Side-chain changes in a minibinder against an Atlauavirus virion structural protein

The binder covers one face of a helix in the Atlauavirus virion structural protein, together with neighbouring loops. This surface has a largely nonpolar centre bordered by polar and charged groups.

Target sequence: MKTFRYSSTDLNQGMANLLISLEHGVASDRVQVNPIEVGTPVVSYVTDTTRRGTHVIVGFARGTTTEANPWGTEGLKTVYQVAWVAEAVRFIPEAVVPIVSTTRANEEMAQALMVAALAPRY

Starting sequence of the 63-residue minibinder: MTKREHLEADRDFIRRVARRHPRLRRAIELLAEGAERQIEAVEDGVPVDISPLIDEAIALLER

The two are predicted to dock like this:
Amino acid sequence: MKTFRYSSTDLNQGMANLLISLEHGVASDRVQVNPIEVGTPVVSYVTDTTRRGTHVIVGFARGTTTEANPWGTEGLKTVYQVAWVAEAVRFIPEAVVPIVSTTRANEEMAQALMVAALAPRY
Amino acid sequence: MTKREHLEADRDFIRRVARRHPRLRRAIELLAEGAERQIEAVEDGVPVDISPLIDEAIALLER
Repeated sequence: MKTFRYSSTDLNQGMANLLISLEHGVASDRVQVNPIEVGTPVVSYVTDTTRRGTHVIVGFARGTTTEANPWGTEGLKTVYQVAWVAEAVRFIPEAVVPIVSTTRANEEMAQALMVAALAPRY
Repeated sequence: MTKREHLEADRDFIRRVARRHPRLRRAIELLAEGAERQIEAVEDGVPVDISPLIDEAIALLER
């Protein structure tokens, strides 16, 4: 599983990045893109400390490409290509998946977000 | 850098990025409006809830 957390201190910018990622079928790579197996689960999310929850999109890797940086104003960026499931942002309340700030706990949080976001909406 | 200056930088950057995404422009501009309202909240000392702007931006993508 590959996870991308957008900044929680810049909720507006984080949400803009998430919506761009959803629309363009991409996920960010900050430094170096390693080969990724097609079908690898991908989770991108933004924590919302105002409403106390997490906005999440879930999908599967399709590969990598280099293109104009979709989250910025200039330059090229190598990105993961992603097939997003349901093509909608899910909001997962803090009561369902706790918000955490440590790197190790982020991976556990992302796994829980994926499970919650894929669950039926009963 | 002050909280206001951070918010102004965020607002301005988000607006520049919005121009690169014609289909998303309206949704991304709502998020820049979120930063604008937070600037006003800092100036006025009155809290603001930007959740309605976020919900509207998401709804625009779902059509």

All structures and effects on binding described here are computed predictions, not measurements. Each design makes one change to the baseline, meaning the best binder so far, which is initially the starting sequence.

D55K reverses a charge in binder helix 3, where the aspartate forms a salt bridge with target R51. The variant's affinity for the target is estimated to be far lower than that of the baseline. It has no reliable bound structure, but the likely cause is loss of the salt bridge, perhaps compounded by repulsion between lysine and arginine.

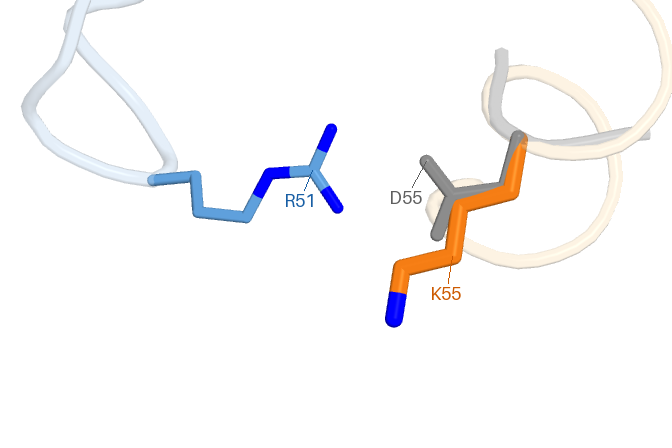
D55K laid onto the baseline pose, with the old side chain in gray, the new one in orange and target R51 in blue. Only one of the repeated predictions is pictured each time, with dashes for its possible hydrogen bonds; the description keeps to bonds found in a majority of the models.

I54M replaces a helix 3 isoleucine that rests against target L11 and M15. Upon this change, the complex is predicted to form much less readily, and the binder's placement becomes uncertain. Methionine is also nonpolar but is longer and more flexible, so this patch may need the compact, branched shape of isoleucine.

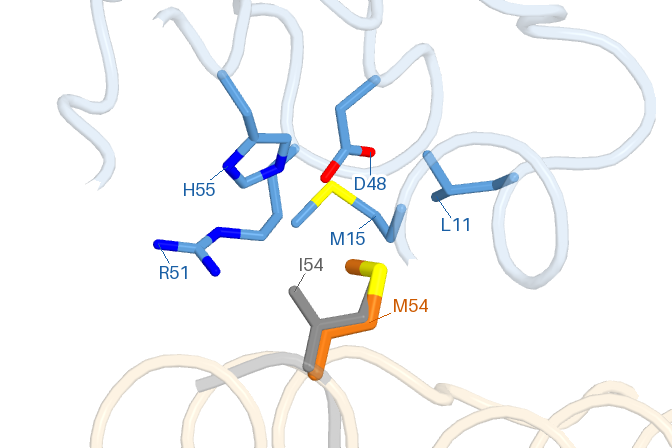
I54M with target L11, M15, D48, R51 and H55.

I50G removes the helix 3 side chain that contacts target L11. In the modelled complex, the variant binds far less favorably than the baseline. No dependable pose emerges. Glycine offers the target leucine no side chain to meet, and its flexibility may also loosen the helix.

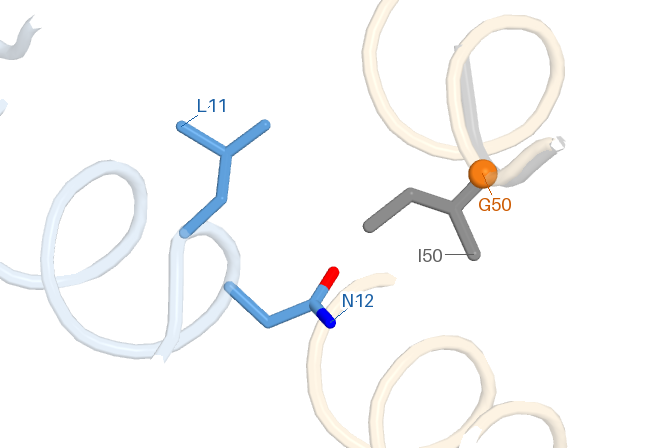
I50G with target L11 and N12.

I50H puts histidine in place of the same isoleucine, beside target L11. Affinity is estimated to fall far below that of the baseline, and the new contacts cannot be assigned. Since a polar ring does not substitute for isoleucine either, the position probably needs nonpolar character and a suitable shape as well as bulk.

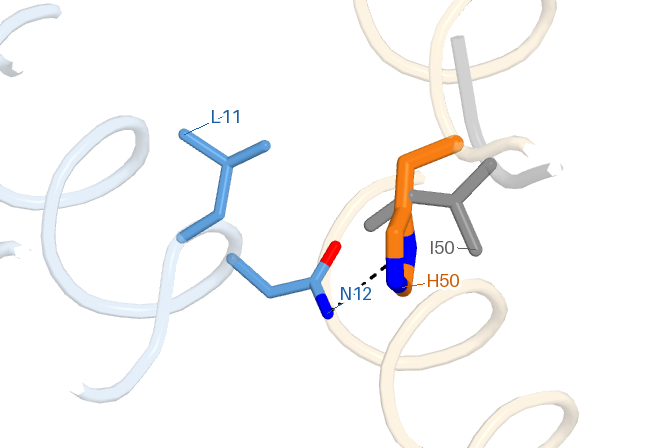
I50H with target L11 and N12.

R20P changes a helix 1 arginine that hydrogen-bonds to the backbone of target N69 and G72 and lies along G72 and T73 in that loop. With proline here, the complex is expected to form much less readily. Its geometry is unresolved, but proline cannot donate these hydrogen bonds and may also distort the helix.

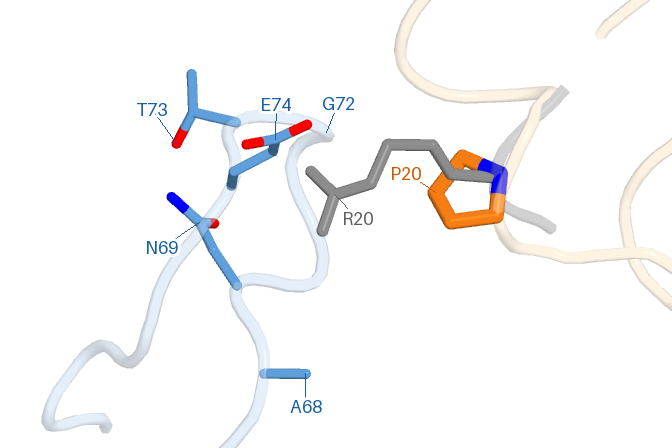
R20P with target A68, N69, G72, T73 and E74.

A57T enlarges a helix 3 alanine that only grazes target L19. The variant is modelled to bind far less favorably than the baseline, with no well-defined pose. So slight a contact does not explain the loss. Threonine branches close to the backbone and may crowd its neighbours or suit the helix less well.

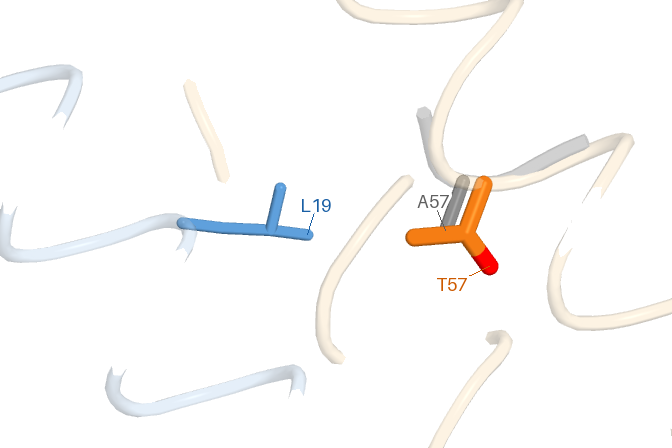
A57T with target L19.

R20L substitutes leucine for the binder arginine that bonds to the backbone of target N69 and G72. The estimated affinity is far lower than the baseline's, and the binder cannot be placed with confidence. Leucine suits helices, so the loss it shares with proline points to the missing reach and hydrogen bonding of arginine.

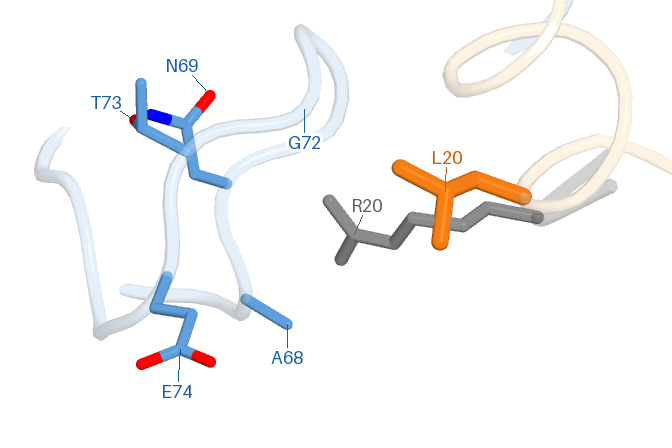
R20L with target A68, N69, G72, T73 and E74.

H21I alters the loop between binder helices 1 and 2. The histidine sits against target I20, H24 and P70, hydrogen-bonding to H24 and the P70 backbone. Upon the change, the complex is predicted to form much less readily. No trustworthy arrangement results, plausibly because isoleucine can reproduce neither the flat ring nor its hydrogen bonds.

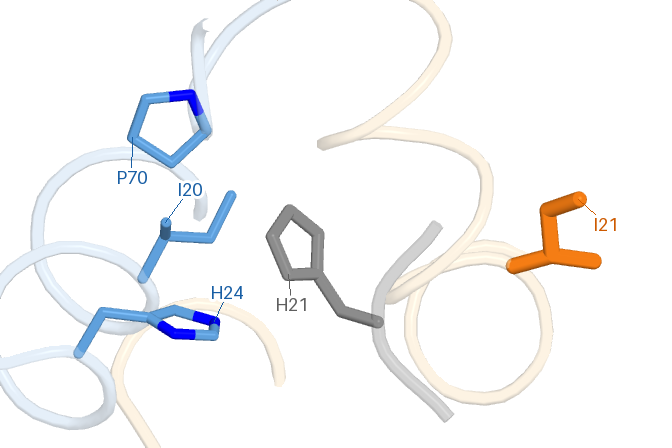
H21I laid onto the baseline pose, with target I20, H24 and P70.

R16H replaces a helix 1 arginine that has only marginal contact with target T73. The variant is computed to bind less favorably than the baseline. Its pose is uncertain, and the contacts offer no clear explanation, although histidine's weaker preference for helices could contribute.

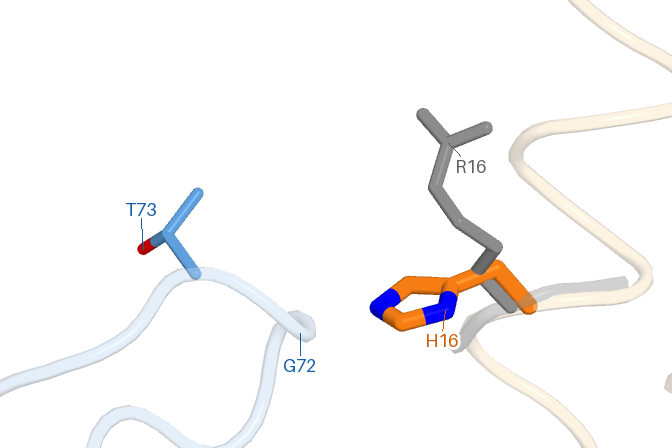
R16H with target G72 and T73.

D55Y exchanges the binder aspartate paired with target R51 for tyrosine. The variant's affinity is estimated to be far below the baseline's, and its bound position is unclear. Tyrosine is neutral, which suggests that losing the negative charge is costly even without repulsion, though the large ring may also fit poorly.

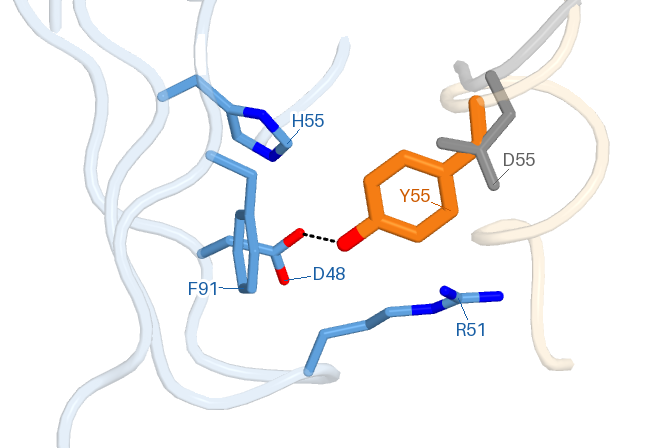
D55Y with target D48, R51, H55 and F91.

D55H places histidine at the same site, in the salt bridge with target R51. The complex is predicted to form much less readily, again without a reliable structure. Lysine, tyrosine and histidine all lack a carboxylate, so the missing ion pair is the simplest common explanation. None of the changes so far is kept.

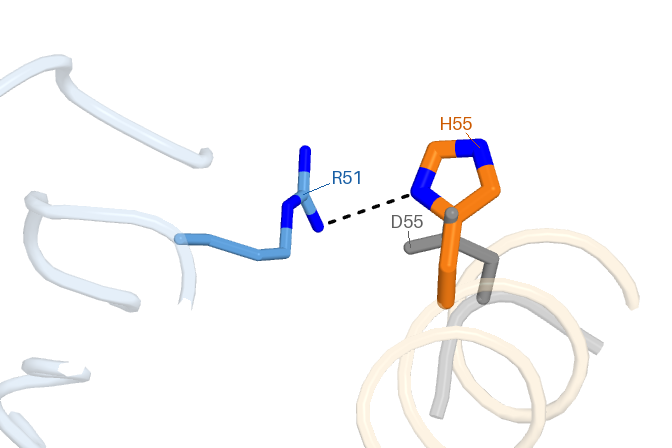
D55H with target R51.

I28L moves the branch point of a helix 2 side chain that touches target I20. In the modelled complex, the variant binds far more favorably than the baseline. The leucine reaches both A16 and I20 of the target. Elsewhere, binder E62 gains contact with target A88, while binder F13 loses contact with target Q13. Branching farther from the backbone probably lets leucine fill the space across these neighbouring turns of the target helix. I28L is carried forward in the new baseline.

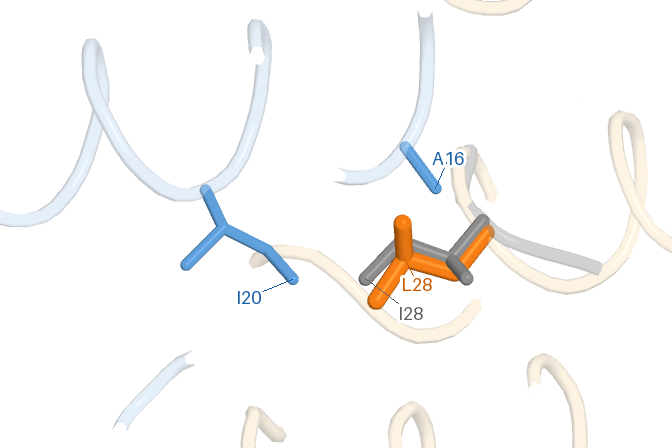
I28L with target A16 and I20.

I58M changes a helix 3 isoleucine that lies against target M15 and V89. Affinity is estimated to be far lower than that of the new baseline. Methionine keeps both partners and adds target L19, but contacts shift elsewhere. Binder L7 meets target D10, and binder D10 and F13 meet target Q13, while binder V17, R20 and H21 lose their packing against target G72, T73 and I20, respectively. The different shape may tilt the binder away from the target loop.

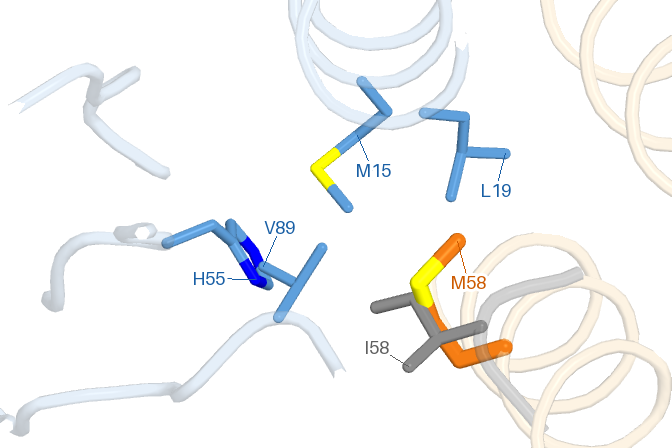
I58M with target M15, L19, H55 and V89.

I58L puts leucine at the same position, against target M15 and V89. Upon this change, the complex is expected to form much less readily. Both local contacts persist, and binder F13 gains target Q13 and W71, but binder V17 parts from target W71 and G72, and binder L28 from target I20. Both replacements suggest that isoleucine's particular shape helps seat the binder, and it stays.

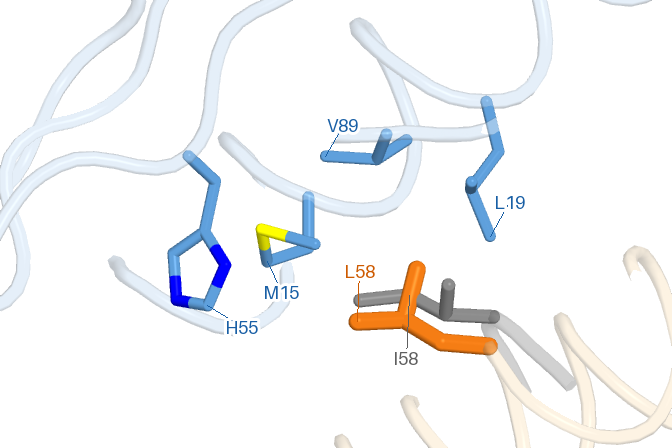
I58L with target M15, L19, H55 and V89.

D10S removes a negative charge from helix 1, where binder D10 touches the like-charged D10 of the target. The variant is modelled to bind more favorably than the baseline. Serine hydrogen-bonds to target D10 and Q13, although binder V17 loses contact with target W71. The gain probably comes from exchanging repulsion for a small hydroxyl that pairs with both polar neighbours. D10S joins I28L in the baseline.

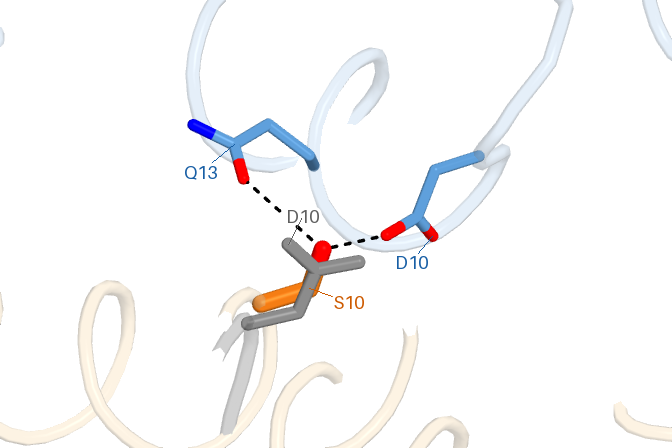
D10S with target D10 and Q13.

I54D introduces a charge where the binder isoleucine covers target L11 and M15. The estimated affinity is far lower than the baseline's. Aspartate gives up both contacts and sits near target D48, another negative residue. Binder H6 gains contact with target D10, but binder V17 leaves target G72 and binder S51 loses its hydrogen bond to target R51. As with methionine, loss of isoleucine's fit is the likely cause, here with repulsion added.

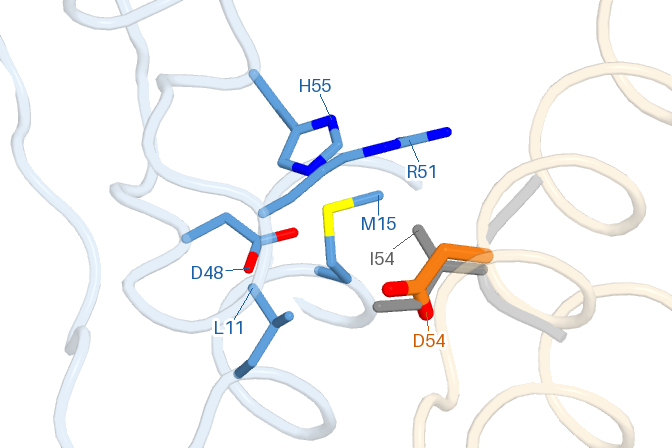
I54D with target L11, M15, D48, R51 and H55.

V17S replaces a helix 1 valine that rests on target G72. The complex is predicted to form about as readily as with the baseline. Serine only brushes target I20, and packing is lost between binder R20 and target T73 and between binder L28 and target I20. These contacts appear dispensable here, so their loss alone may not explain the results at binder position 58. The baseline keeps valine.

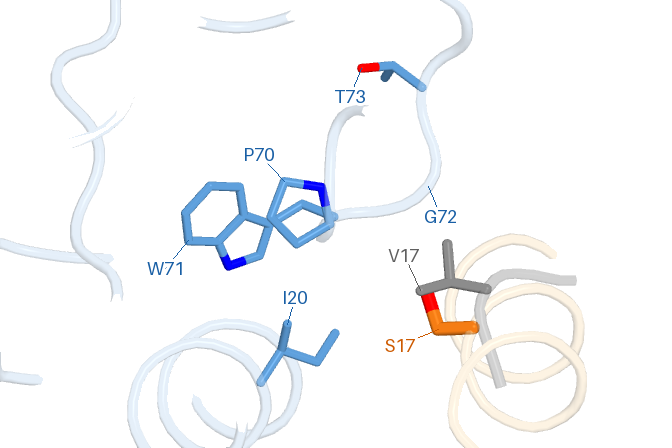
V17S with target I20, P70, W71, G72 and T73.

S51F changes a helix 3 serine that both touches and hydrogen-bonds to target R51. In the computed complex, the variant binds less favorably than the baseline. Phenylalanine still lies against the arginine but makes no hydrogen bond, and its larger surface apparently does not compensate.

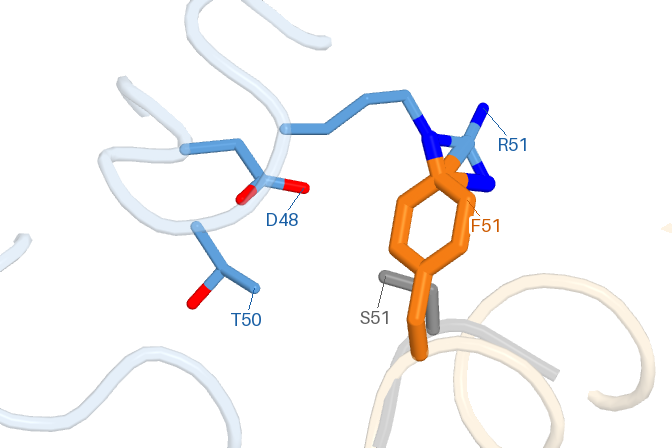
S51F with target D48, T50 and R51.

I14F enlarges a helix 1 isoleucine that contacts target N12 and A16 in the baseline. The variant's affinity is estimated to be far lower, and no pose is firm enough to show new contacts. The rigid ring may be too large for the space between the binder and target helices.

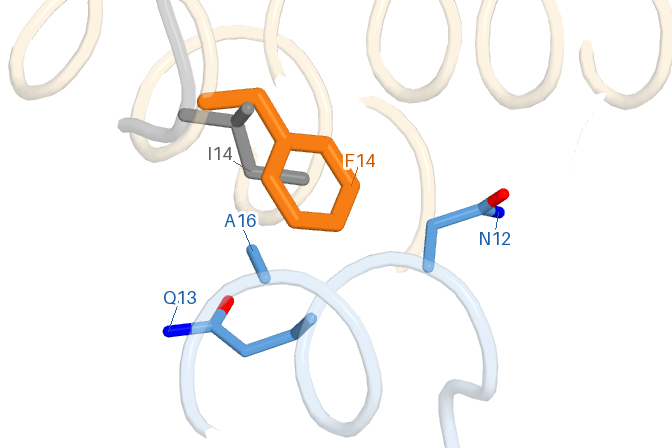
I14F laid onto the baseline pose, with target N12, Q13 and A16.

The best design overall carries I28L and D10S. It is predicted to bind far more favorably than the starting sequence, and its interface is modelled with confidence.

Final sequence: MTKREHLEASRDFIRRVARRHPRLRRALELLAEGAERQIEAVEDGVPVDISPLIDEAIALLER

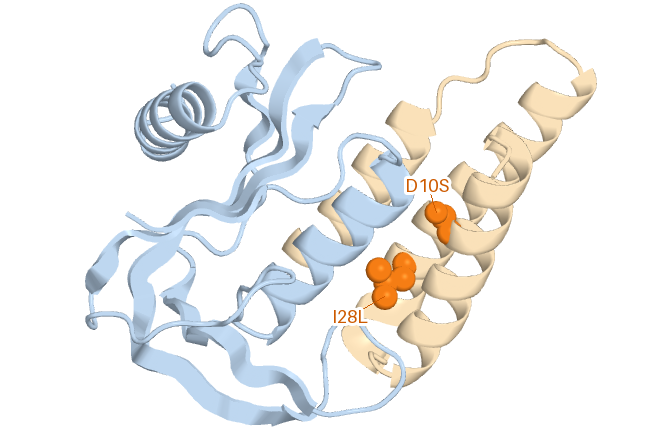
The whole final complex, with the target in pale blue, the binder in pale orange and the side chains changed by D10S and I28L as orange spheres.

Against this target, the predictions favor closely fitted aliphatic side chains over target L11, M15, A16 and I20. On the binder, that means leucine at position 28 and isoleucine at 14, 54 and 58. Isoleucine is also preferred at 50, although its contact with target L11 is seen in the starting complex and not the final one. Nonpolar character alone appears insufficient, since exchanging isoleucine for leucine is strongly favored at 28 and strongly disfavored at 58. Binder L24, L31 and L61 extend this surface, but their contributions are untested.

Around that centre, the predictions favor matched polar groups on the binder: serine at 10 for target D10 and Q13, arginine at 20 for the loop backbone near target T73, histidine at 21 for target H24 and P70, and serine at 51 and aspartate at 55 for target R51. Binder position 17 tolerates serine, whereas binder R16 and A57 are preferred to the replacements tried despite their light contacts. The predictions argue against placing like charges near target D10, D48 or R51, removing the binder's hydrogen-bonding groups, and putting longer or bulkier side chains into the fitted nonpolar centre.